Mutating a nanobody against an acyl carrier protein

The target is an acyl carrier protein from Actinophytocola sp.

Target sequence: MSDWDDRFPALLSESLPELPEGAVLESDTDLAAAGLDSVQLISLVMALEAEYGVTFADEYFSSKTFATPGTVWQAVLELRSEKKEVPQSR

Starting nanobody, numbered sequentially along its chain: QVQLVETGGGLVQAGGSLRLSCATSGFISSGALLGWYRQAPGKERELVASILMDWLTAYADSVKGRFTISRDNAKNTISLEMNSLKPDDTAVYYCNIFYYSGGGKQNWGQGTQVTVSS

Here is the predicted structure of the unmutated complex.
């Protein structure tokens, strides 16, 4: 069961240029089969870090983490709950 | 700082094959993007192939189906198998490590010349 917001699938779709516009990414979609490559994965990680205020530690760089939208979202959730947040003074 | 040394370049006839190797001086983290770039005289350096997490790859369109990048963590090496070589593949080939964190720092090898004769 996915509980992601609307921005998460948008970020994933931006990293999959071969994905048809309007295609629905399901929690178990095989991201490599959908066209994710090494350059796009780095771009995705940077986008996720910026959007959700997290930092992907080296141990998260594995085929399990980036196998599906569901596993990516779970990593984001874990990182948000464990991360030392940079204070926002605004 | 990790050092990179390329080997395997040389002169080959069109249609031939070469295998480039890049020795790294130490362990490379899973989050580092490893790659091969090439630069022909008077041209800009371009990405040829890259690999992340030992398996996730990307290739320039001009080399897809002909070149294969691989990584051997036990030997601390990155390889580029080049088949069906064309004169347009003539260039100096460079091994590269890209760390997206820390400002996108890159480490480069010295380069190895590949010359494909017609």
């Amino acid at each position: 069961m996915s509980d992601w917001d609307d921005r998460f699938p948008a970020l994933l779709s931006e990293s999959l240029p071969e994905l048809p516009e309007g295609a629905v990414l399901e929690s178990d979609t095989d991201l490599a089969a959908a066209g994710l490559d090494s350059v796009q994965l780095i771009s995705l990680v940077m986008a996720l870090e910026a959007e959700y205020g997290v930092t992907f530690a080296d141990e998260y760089f594995s085929s399990k983490t980036f196998a599906t939208p569901g596993t990516v979202w779970q990593a984001v959730l874990e990182l948000r709950s464990e991360k030392k947040e940079v204070p926002q003074s605004r | 700082q990790v050092q990179l040394v390329e080997t395997g370049g040389g002169l080959v006839q069109a249609g031939g094959s070469l295998r480039l190797s890049c020795a790294t001086s130490g362990f490379i983290s899973s989050g580092a993007l490893l790659g091969w770039y090439r630069q022909a005289p008077g041209k800009e350096r371009e990405l040829v192939a890259s690999i992340l997490m030992d398996w996730l790859t990307a290739y320039a369109d001009s080399v897809k189906g002909r070149f294969t990048i691989s990584r051997d963590n036990a030997k601390n090496t990155i390889s580029l198998e080049m088949n069906s070589l064309k004169p347009d593949d003539t260039a100096v080939y460079y091994c590269n490590i890209f760390y997206y964190s820390g400002g996108g720092k890159q480490n480069w090898g010295q380069g190895t010349q590949v010359t494909v004769s017609s």

All structures and binding outcomes described here were computed rather than measured.

The first trial combined Leu33→Pro, Leu52→Lys, Leu56→Ser and Phe98→Leu, and computed binding went down sharply. The binder's Leu33 in CDR1 and Leu52 and Leu56 in CDR2 had gathered around target Ser38, with the CDR2 pair also reaching Leu41. Binder Phe98 in CDR3 had only grazed target Ile42. The variant could not be placed reliably, and no single mutation could be blamed.

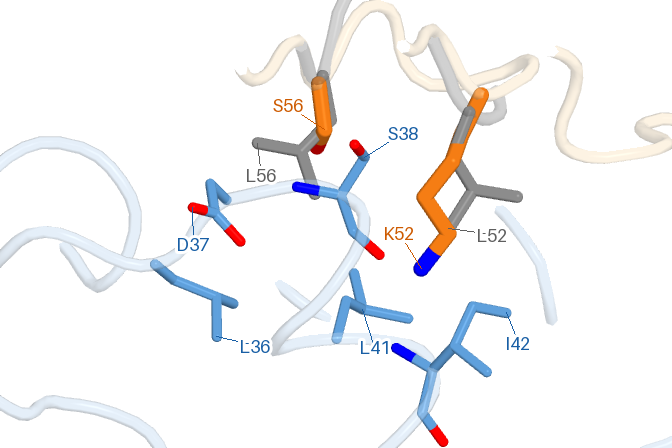
Leu52→Lys and Leu56→Ser overlaid on the earlier pose near target Ser38 and Leu41, with old side chains gray, new ones orange and target residues blue. Dashes in these pictures mark polar contacts in a single prediction; the text goes by what most predictions agree on, which may be fewer bonds.

Leu52→Gln alone was predicted to bind much worse than the running best, still the starting design. The leucine had rested against Ser38, Leu41 and Ile42 on a target helix. No dependable pose emerged, but a polar amide would plausibly suit that largely greasy surface poorly.

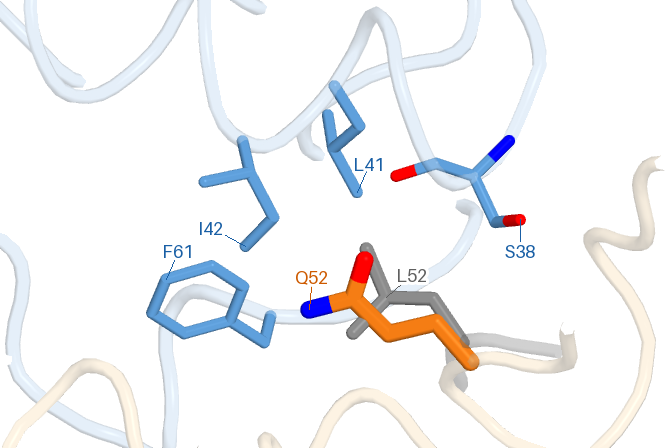
Leu52→Gln beside target Ser38, Leu41, Ile42 and Phe61.

Leu56→Arg was predicted to impair binding. This leucine had lain against target Asp37, Ser38 and Leu41, where a loop meets a helix. Arginine might in principle pair with the aspartate, but the variant had no trustworthy pose, and the result suggested that a nearby opposite charge could not replace leucine's fit.

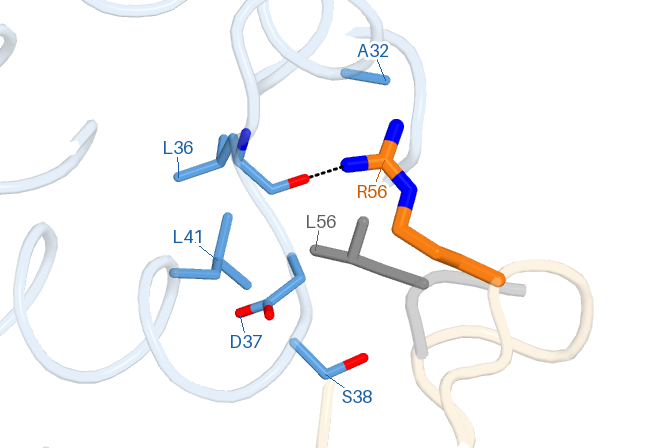
Leu56→Arg near target Asp37, Ser38 and Leu41.

Combining Ser30→Leu, Leu33→Ile, Leu56→Arg and Thr57→Val was predicted to be strongly deleterious. The binder's Ser30 had made a backbone hydrogen bond to target Asp58, and its Thr57 a backbone-to-backbone bond with target Ser38. The variant's placement was uncertain. It fared worse than Leu56→Arg alone, so the other mutations probably added a cost between them.

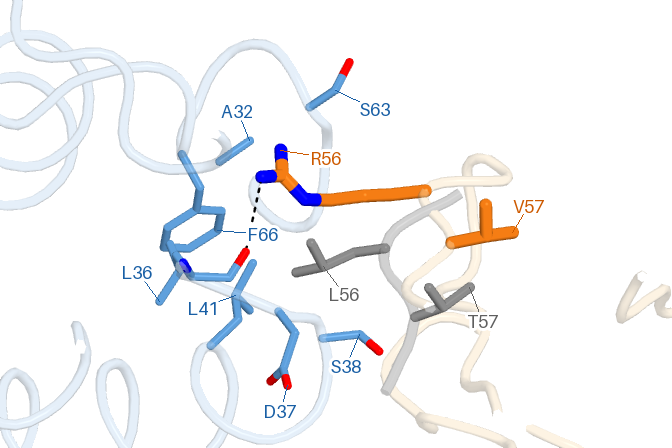
Leu56→Arg and Thr57→Val near target Asp37, Ser38 and Leu41.

With Leu56→Asn, computed binding went down, and the model offered no reliable arrangement. Asparagine is close to leucine in size and shape but polar, which suggested that the contact with target Leu41 depended on hydrophobic character.

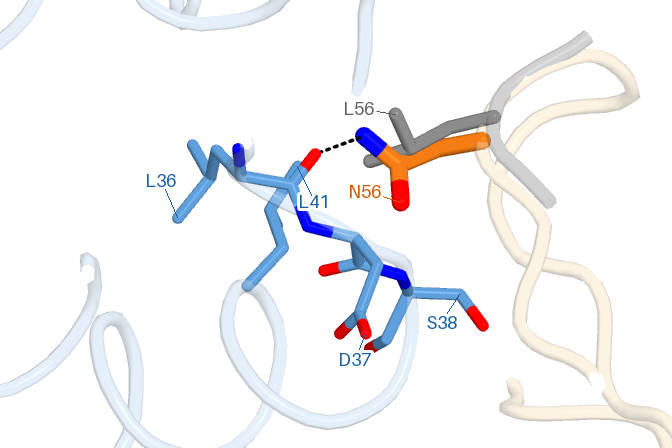
Leu56→Asn beside target Leu36, Asp37, Ser38 and Leu41.

Leu56→Met was predicted to diminish binding, again without a dependable pose. Methionine is hydrophobic, but unbranched and more flexible. Taken with the arginine and asparagine results, this implied that the surface formed by target Asp37, Ser38 and Leu41 favored leucine's shape as well as its chemistry.

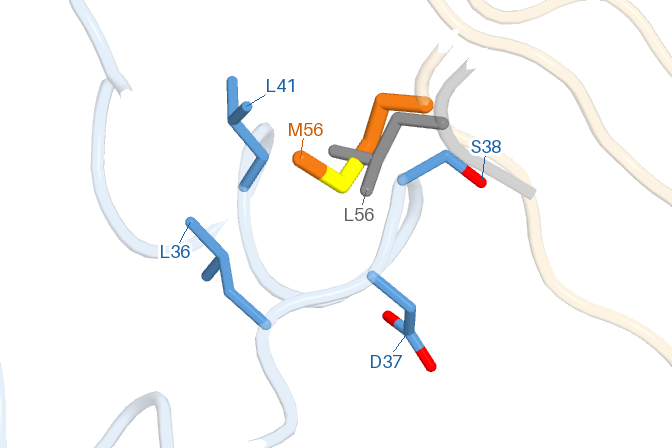
Leu56→Met beside target Leu36, Asp37, Ser38 and Leu41.

The Ser50→Leu variant was predicted to bind worse. This CDR2 serine had formed a hydrogen bond with target Ser38. Leucine removed the hydroxyl and added considerable bulk, possibly too much so close to the helix, although no pose was firm enough to show it.

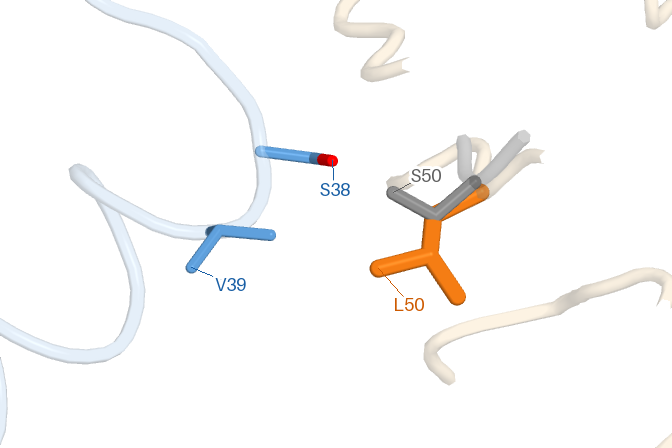
Ser50→Leu near target Ser38 and Val39.

Ser50→Val with Tyr99→Asp was predicted to improve binding, and the pair entered the running best. Valine gave up the serine's hydrogen bond and only brushed target Ser38 and Val39, while binder position 99 in CDR3 made no lasting contact before or after. Elsewhere, binder Trp55 gained contact with target Leu41 and Ser62. Binder Ser30 and Gly31 lost their backbone bonds to target Asp58, though Ser30 now rested against it, and binder Leu52 lost contact with Ser38.

Neither mutation could be credited alone. Still, the serine's bond was evidently dispensable here, which made size a likelier explanation for leucine's result at position 50.

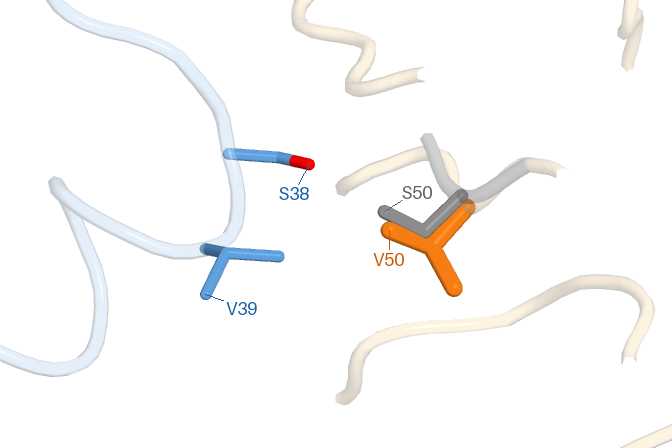
Ser50→Val near target Ser38 and Val39.

Thr57→Ser was predicted to boost binding and was carried forward. The backbone-to-backbone hydrogen bond with target Ser38 remained. Binder Val50 gained a backbone bond to that same serine, Leu52 reached target Phe61, and binder Ala58 met target Val39. Removing threonine's methyl group may have let CDR2 settle more closely against the target.

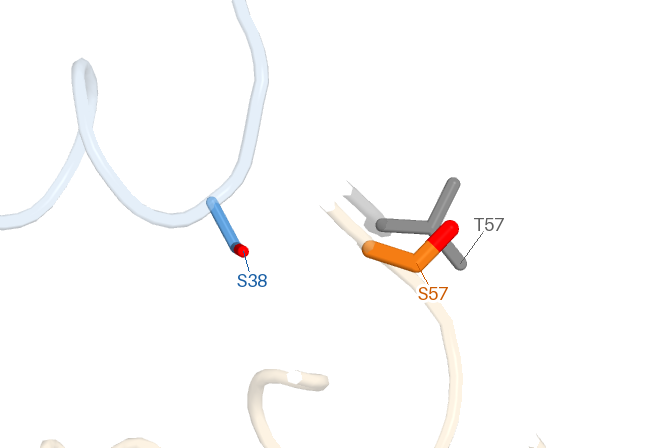
Thr57→Ser beside target Ser38.

Computed binding fell steeply with Ser30→Arg, Leu52→Val, Met53→Trp and Trp55→Ser. In the running best, binder Ser30, Leu52 and, faintly, Met53 had all touched target Phe61, while Trp55 had covered target Leu41, Ser62 and Ser63. The variant could not be positioned with confidence. Shrinking the hydrophobic side chains at 52 and 55 was a plausible cause, but so was crowding from the larger ones at 30 and 53.

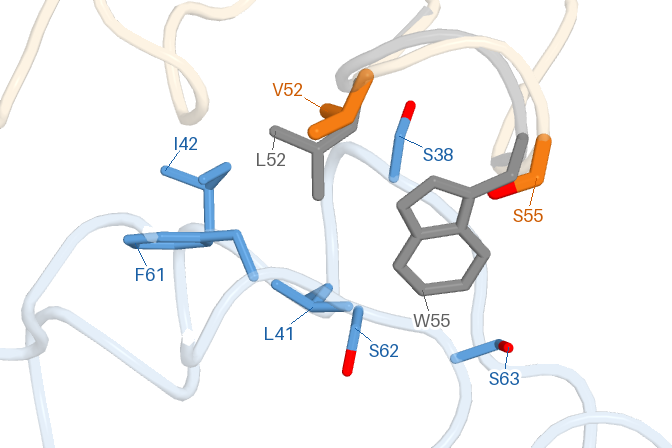
Leu52→Val and Trp55→Ser overlaid on the earlier pose near target Leu41, Phe61, Ser62 and Ser63.

Ser30→Asn, Gly31→Ser, Ser57→Thr and Tyr100→Arg together were predicted to impair binding severely. Binder Tyr100 in CDR3 had spread across target Ile42, Val45, Met46, Glu49 and Phe61, with a hydrogen bond to Glu49. Arginine formed a salt bridge with Glu49 and bonded to the backbone of target Phe56, but left Ile42 and Met46. Binder Asn30 made a backbone bond to target Asp58, and Ser31 leaned on Phe61.

With threonine restored, the Val50 bond to target Ser38 and the Leu52 contact with Phe61 vanished, and Trp55 also lost target Leu41. The new polar contacts apparently could not offset these losses.

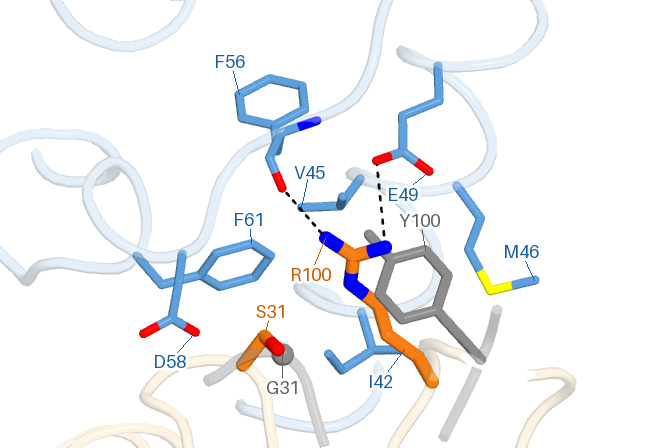
Tyr100→Arg and Gly31→Ser among target Ile42, Val45, Met46, Glu49 and Phe61.

The combination of Ser30→Gly, Met53→Gly, Ser57→Ala and Ser101→Lys was predicted to be beneficial and became the running best. Binder Gly30 made a backbone hydrogen bond to target Asp58, and Gly53 gave up only a marginal contact with target Phe61. Binder Ala57 kept the backbone bond with target Ser38, so that bond needed no side-chain hydroxyl. In CDR3, Lys101 reached the backbone of target Phe56, where serine had made no lasting contact. The longer side chain may have helped, but its contribution was not isolated.

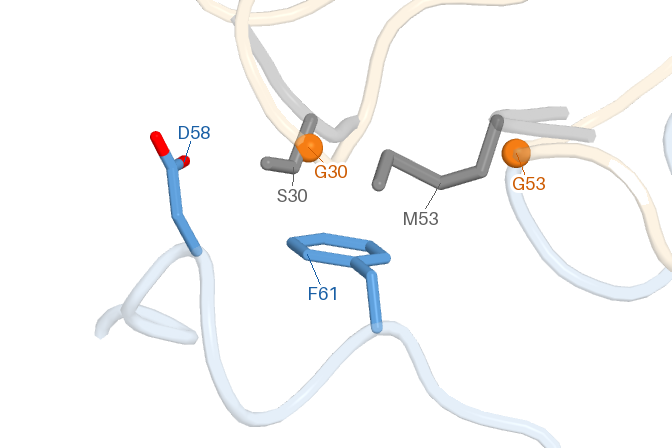
Ser30→Gly and Met53→Gly near target Asp58 and Phe61.

Trp55→Leu was predicted to bind far worse. By this point the CDR2 tryptophan spanned target Leu41, Phe61, Ser62, Ser63 and Phe66, bridging helix and loop. The variant had no credible pose. Because leucine is also hydrophobic, the loss pointed to a need for the broad, flat indole ring.

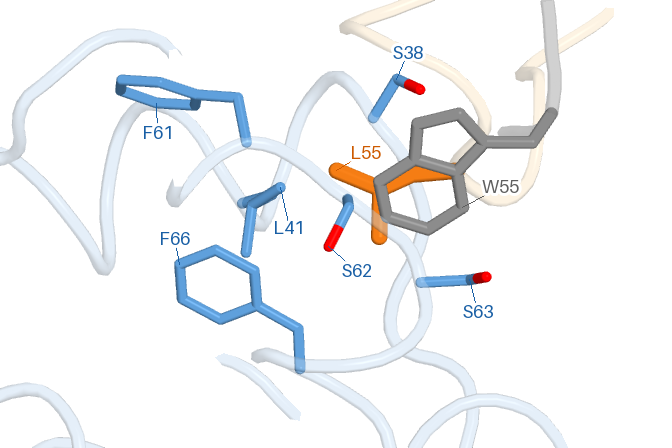
Trp55→Leu among target Leu41, Phe61, Ser62, Ser63 and Phe66.

Leu33→Trp with Tyr100→Gln sent computed binding far down and left the binder's placement unresolved. Binder Leu33 had fitted against target Ser38, Val39 and Ile42, where tryptophan may have been too large. Glutamine could in principle still bond to target Glu49, but lacked the ring that had covered Ile42, Val45 and Met46. Either mutation could have been responsible.

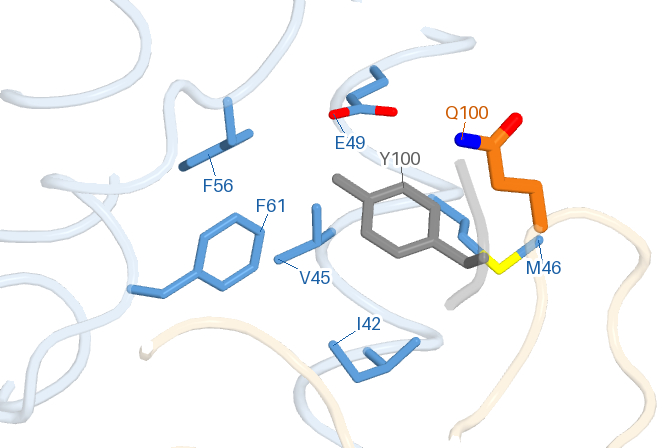
Tyr100→Gln overlaid on the earlier pose near target Ile42, Val45, Met46 and Glu49.

Gly30→Gln with Leu56→Gly was predicted to diminish binding greatly, and no reliable complex resulted. Binder Gly30 had bonded to target Asp58 through its backbone, while glycine at 56 removed the whole side chain that had met target Asp37, Ser38 and Leu41. That loss fitted the earlier results at 56, though the glutamine may have contributed.

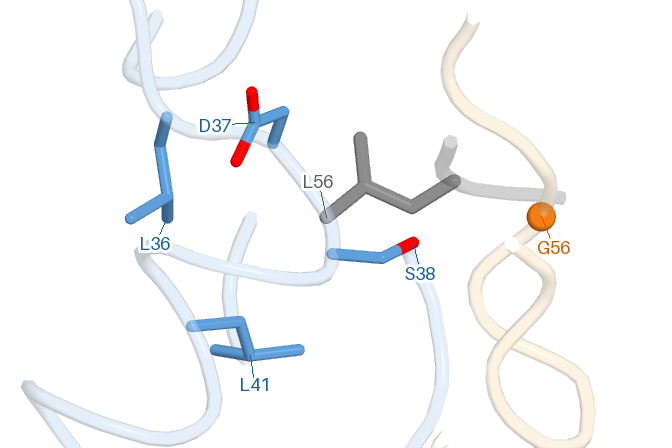
Leu56→Gly beside target Leu36, Asp37, Ser38 and Leu41.

The pairing of Gly30→Ile and Leu52→Asp was predicted to be highly deleterious. Binder Leu52 had sat against target Leu41 and Phe61, and burying a carboxylate there would be expected to be costly. Isoleucine also added bulk beside target Asp58. Without a trustworthy pose the effects could not be separated, although Leu52→Gln had already argued against polarity at 52.

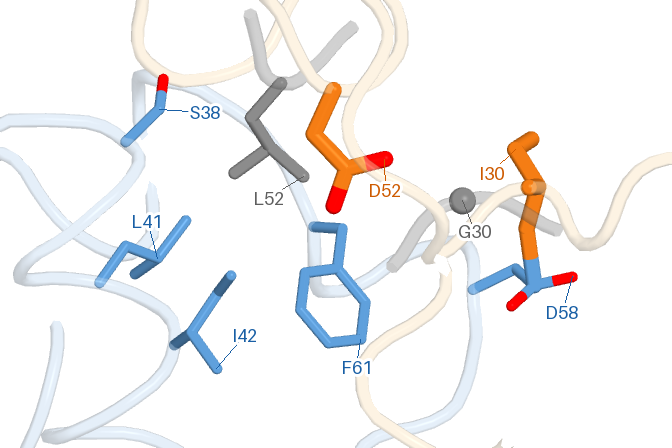
Leu52→Asp and Gly30→Ile near target Leu41, Asp58 and Phe61.

Gly31→Ser with Ala58→Ser was predicted to be roughly neutral, and the running best was retained. Binder Ser58 in CDR2 kept alanine's contacts with target Asp37, Ser38 and Val39 and added a hydrogen bond to Asp37. Binder Ser31 touched target Phe61 more firmly than glycine had, while Leu52 lost its contact with that ring. The gains and the loss may have cancelled.

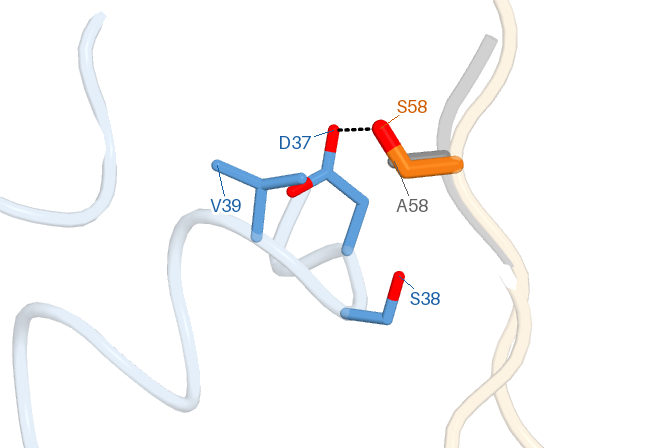
Ala58→Ser beside target Asp37, Ser38 and Val39.

Gly31→Gln with Tyr100→Arg was predicted to bind much worse. Binder Gln31 touched target Phe61 and hydrogen-bonded to target Asp58 and the Phe56 backbone, while binder Lys101 lost its own bond to that backbone. Arg100 formed a salt bridge with target Glu49 and kept Met46, but surrendered Ile42, Val45 and Phe61. As in the earlier Arg100 variant, added polar bonds seemed a poor trade for tyrosine's coverage, though arginine was never tested alone.

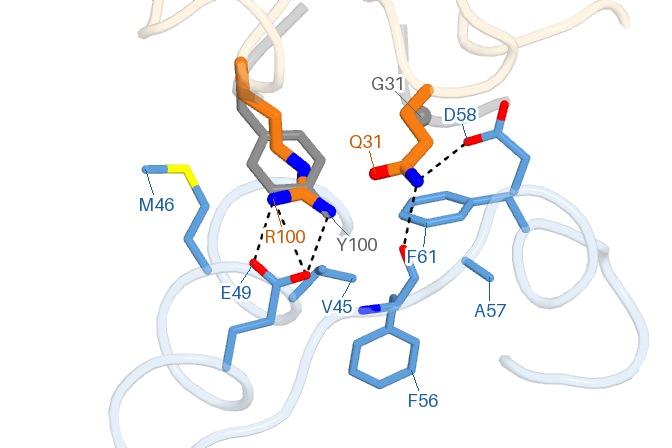
Tyr100→Arg and Gly31→Gln near target Met46, Glu49, Phe56, Asp58 and Phe61.

The best design overall carried Ser30→Gly, Ser50→Val, Met53→Gly, Thr57→Ala, Tyr99→Asp and Ser101→Lys. It was predicted to bind far better than the starting nanobody, with a confidently modelled interface.

Final sequence: QVQLVETGGGLVQAGGSLRLSCATSGFISGGALLGWYRQAPGKERELVAVILGDWLAAYADSVKGRFTISRDNAKNTISLEMNSLKPDDTAVYYCNIFDYKGGGKQNWGQGTQVTVSS

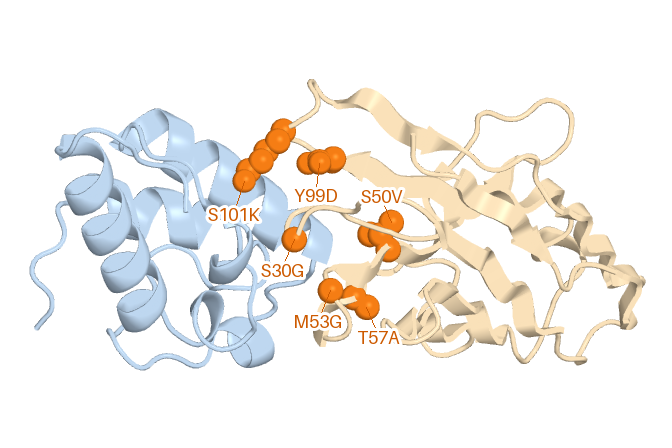
The final complex, with the target pale blue, the binder pale orange and side chains that differ from the start as orange spheres.

The predictions favored a binder that covered the target's hydrophobic surface, from Leu41, Ile42, Val45 and Met46 across to Phe61 and Phe66, with well-fitted side chains. Single mutations gave the clearest support for leucine at binder positions 52 and 56 and tryptophan at 55. Leu33 and Tyr100 also looked worth keeping, the tyrosine offering both a ring and a hydrogen bond to target Glu49, although both were changed only in combinations.

Around target Ser38, the predictions favored backbone hydrogen bonds from compact residues: valine at binder position 50, serine or alanine at 57, and alanine or serine at 58. Gly30 and Lys101 added bonds to target Asp58 and the Phe56 backbone, with less certain individual value. The changes to avoid were polar or charged replacements for the interface leucines, a smaller side chain at 55, extra bulk at 50 or 57, and probably any exchange of aromatic coverage for a salt bridge.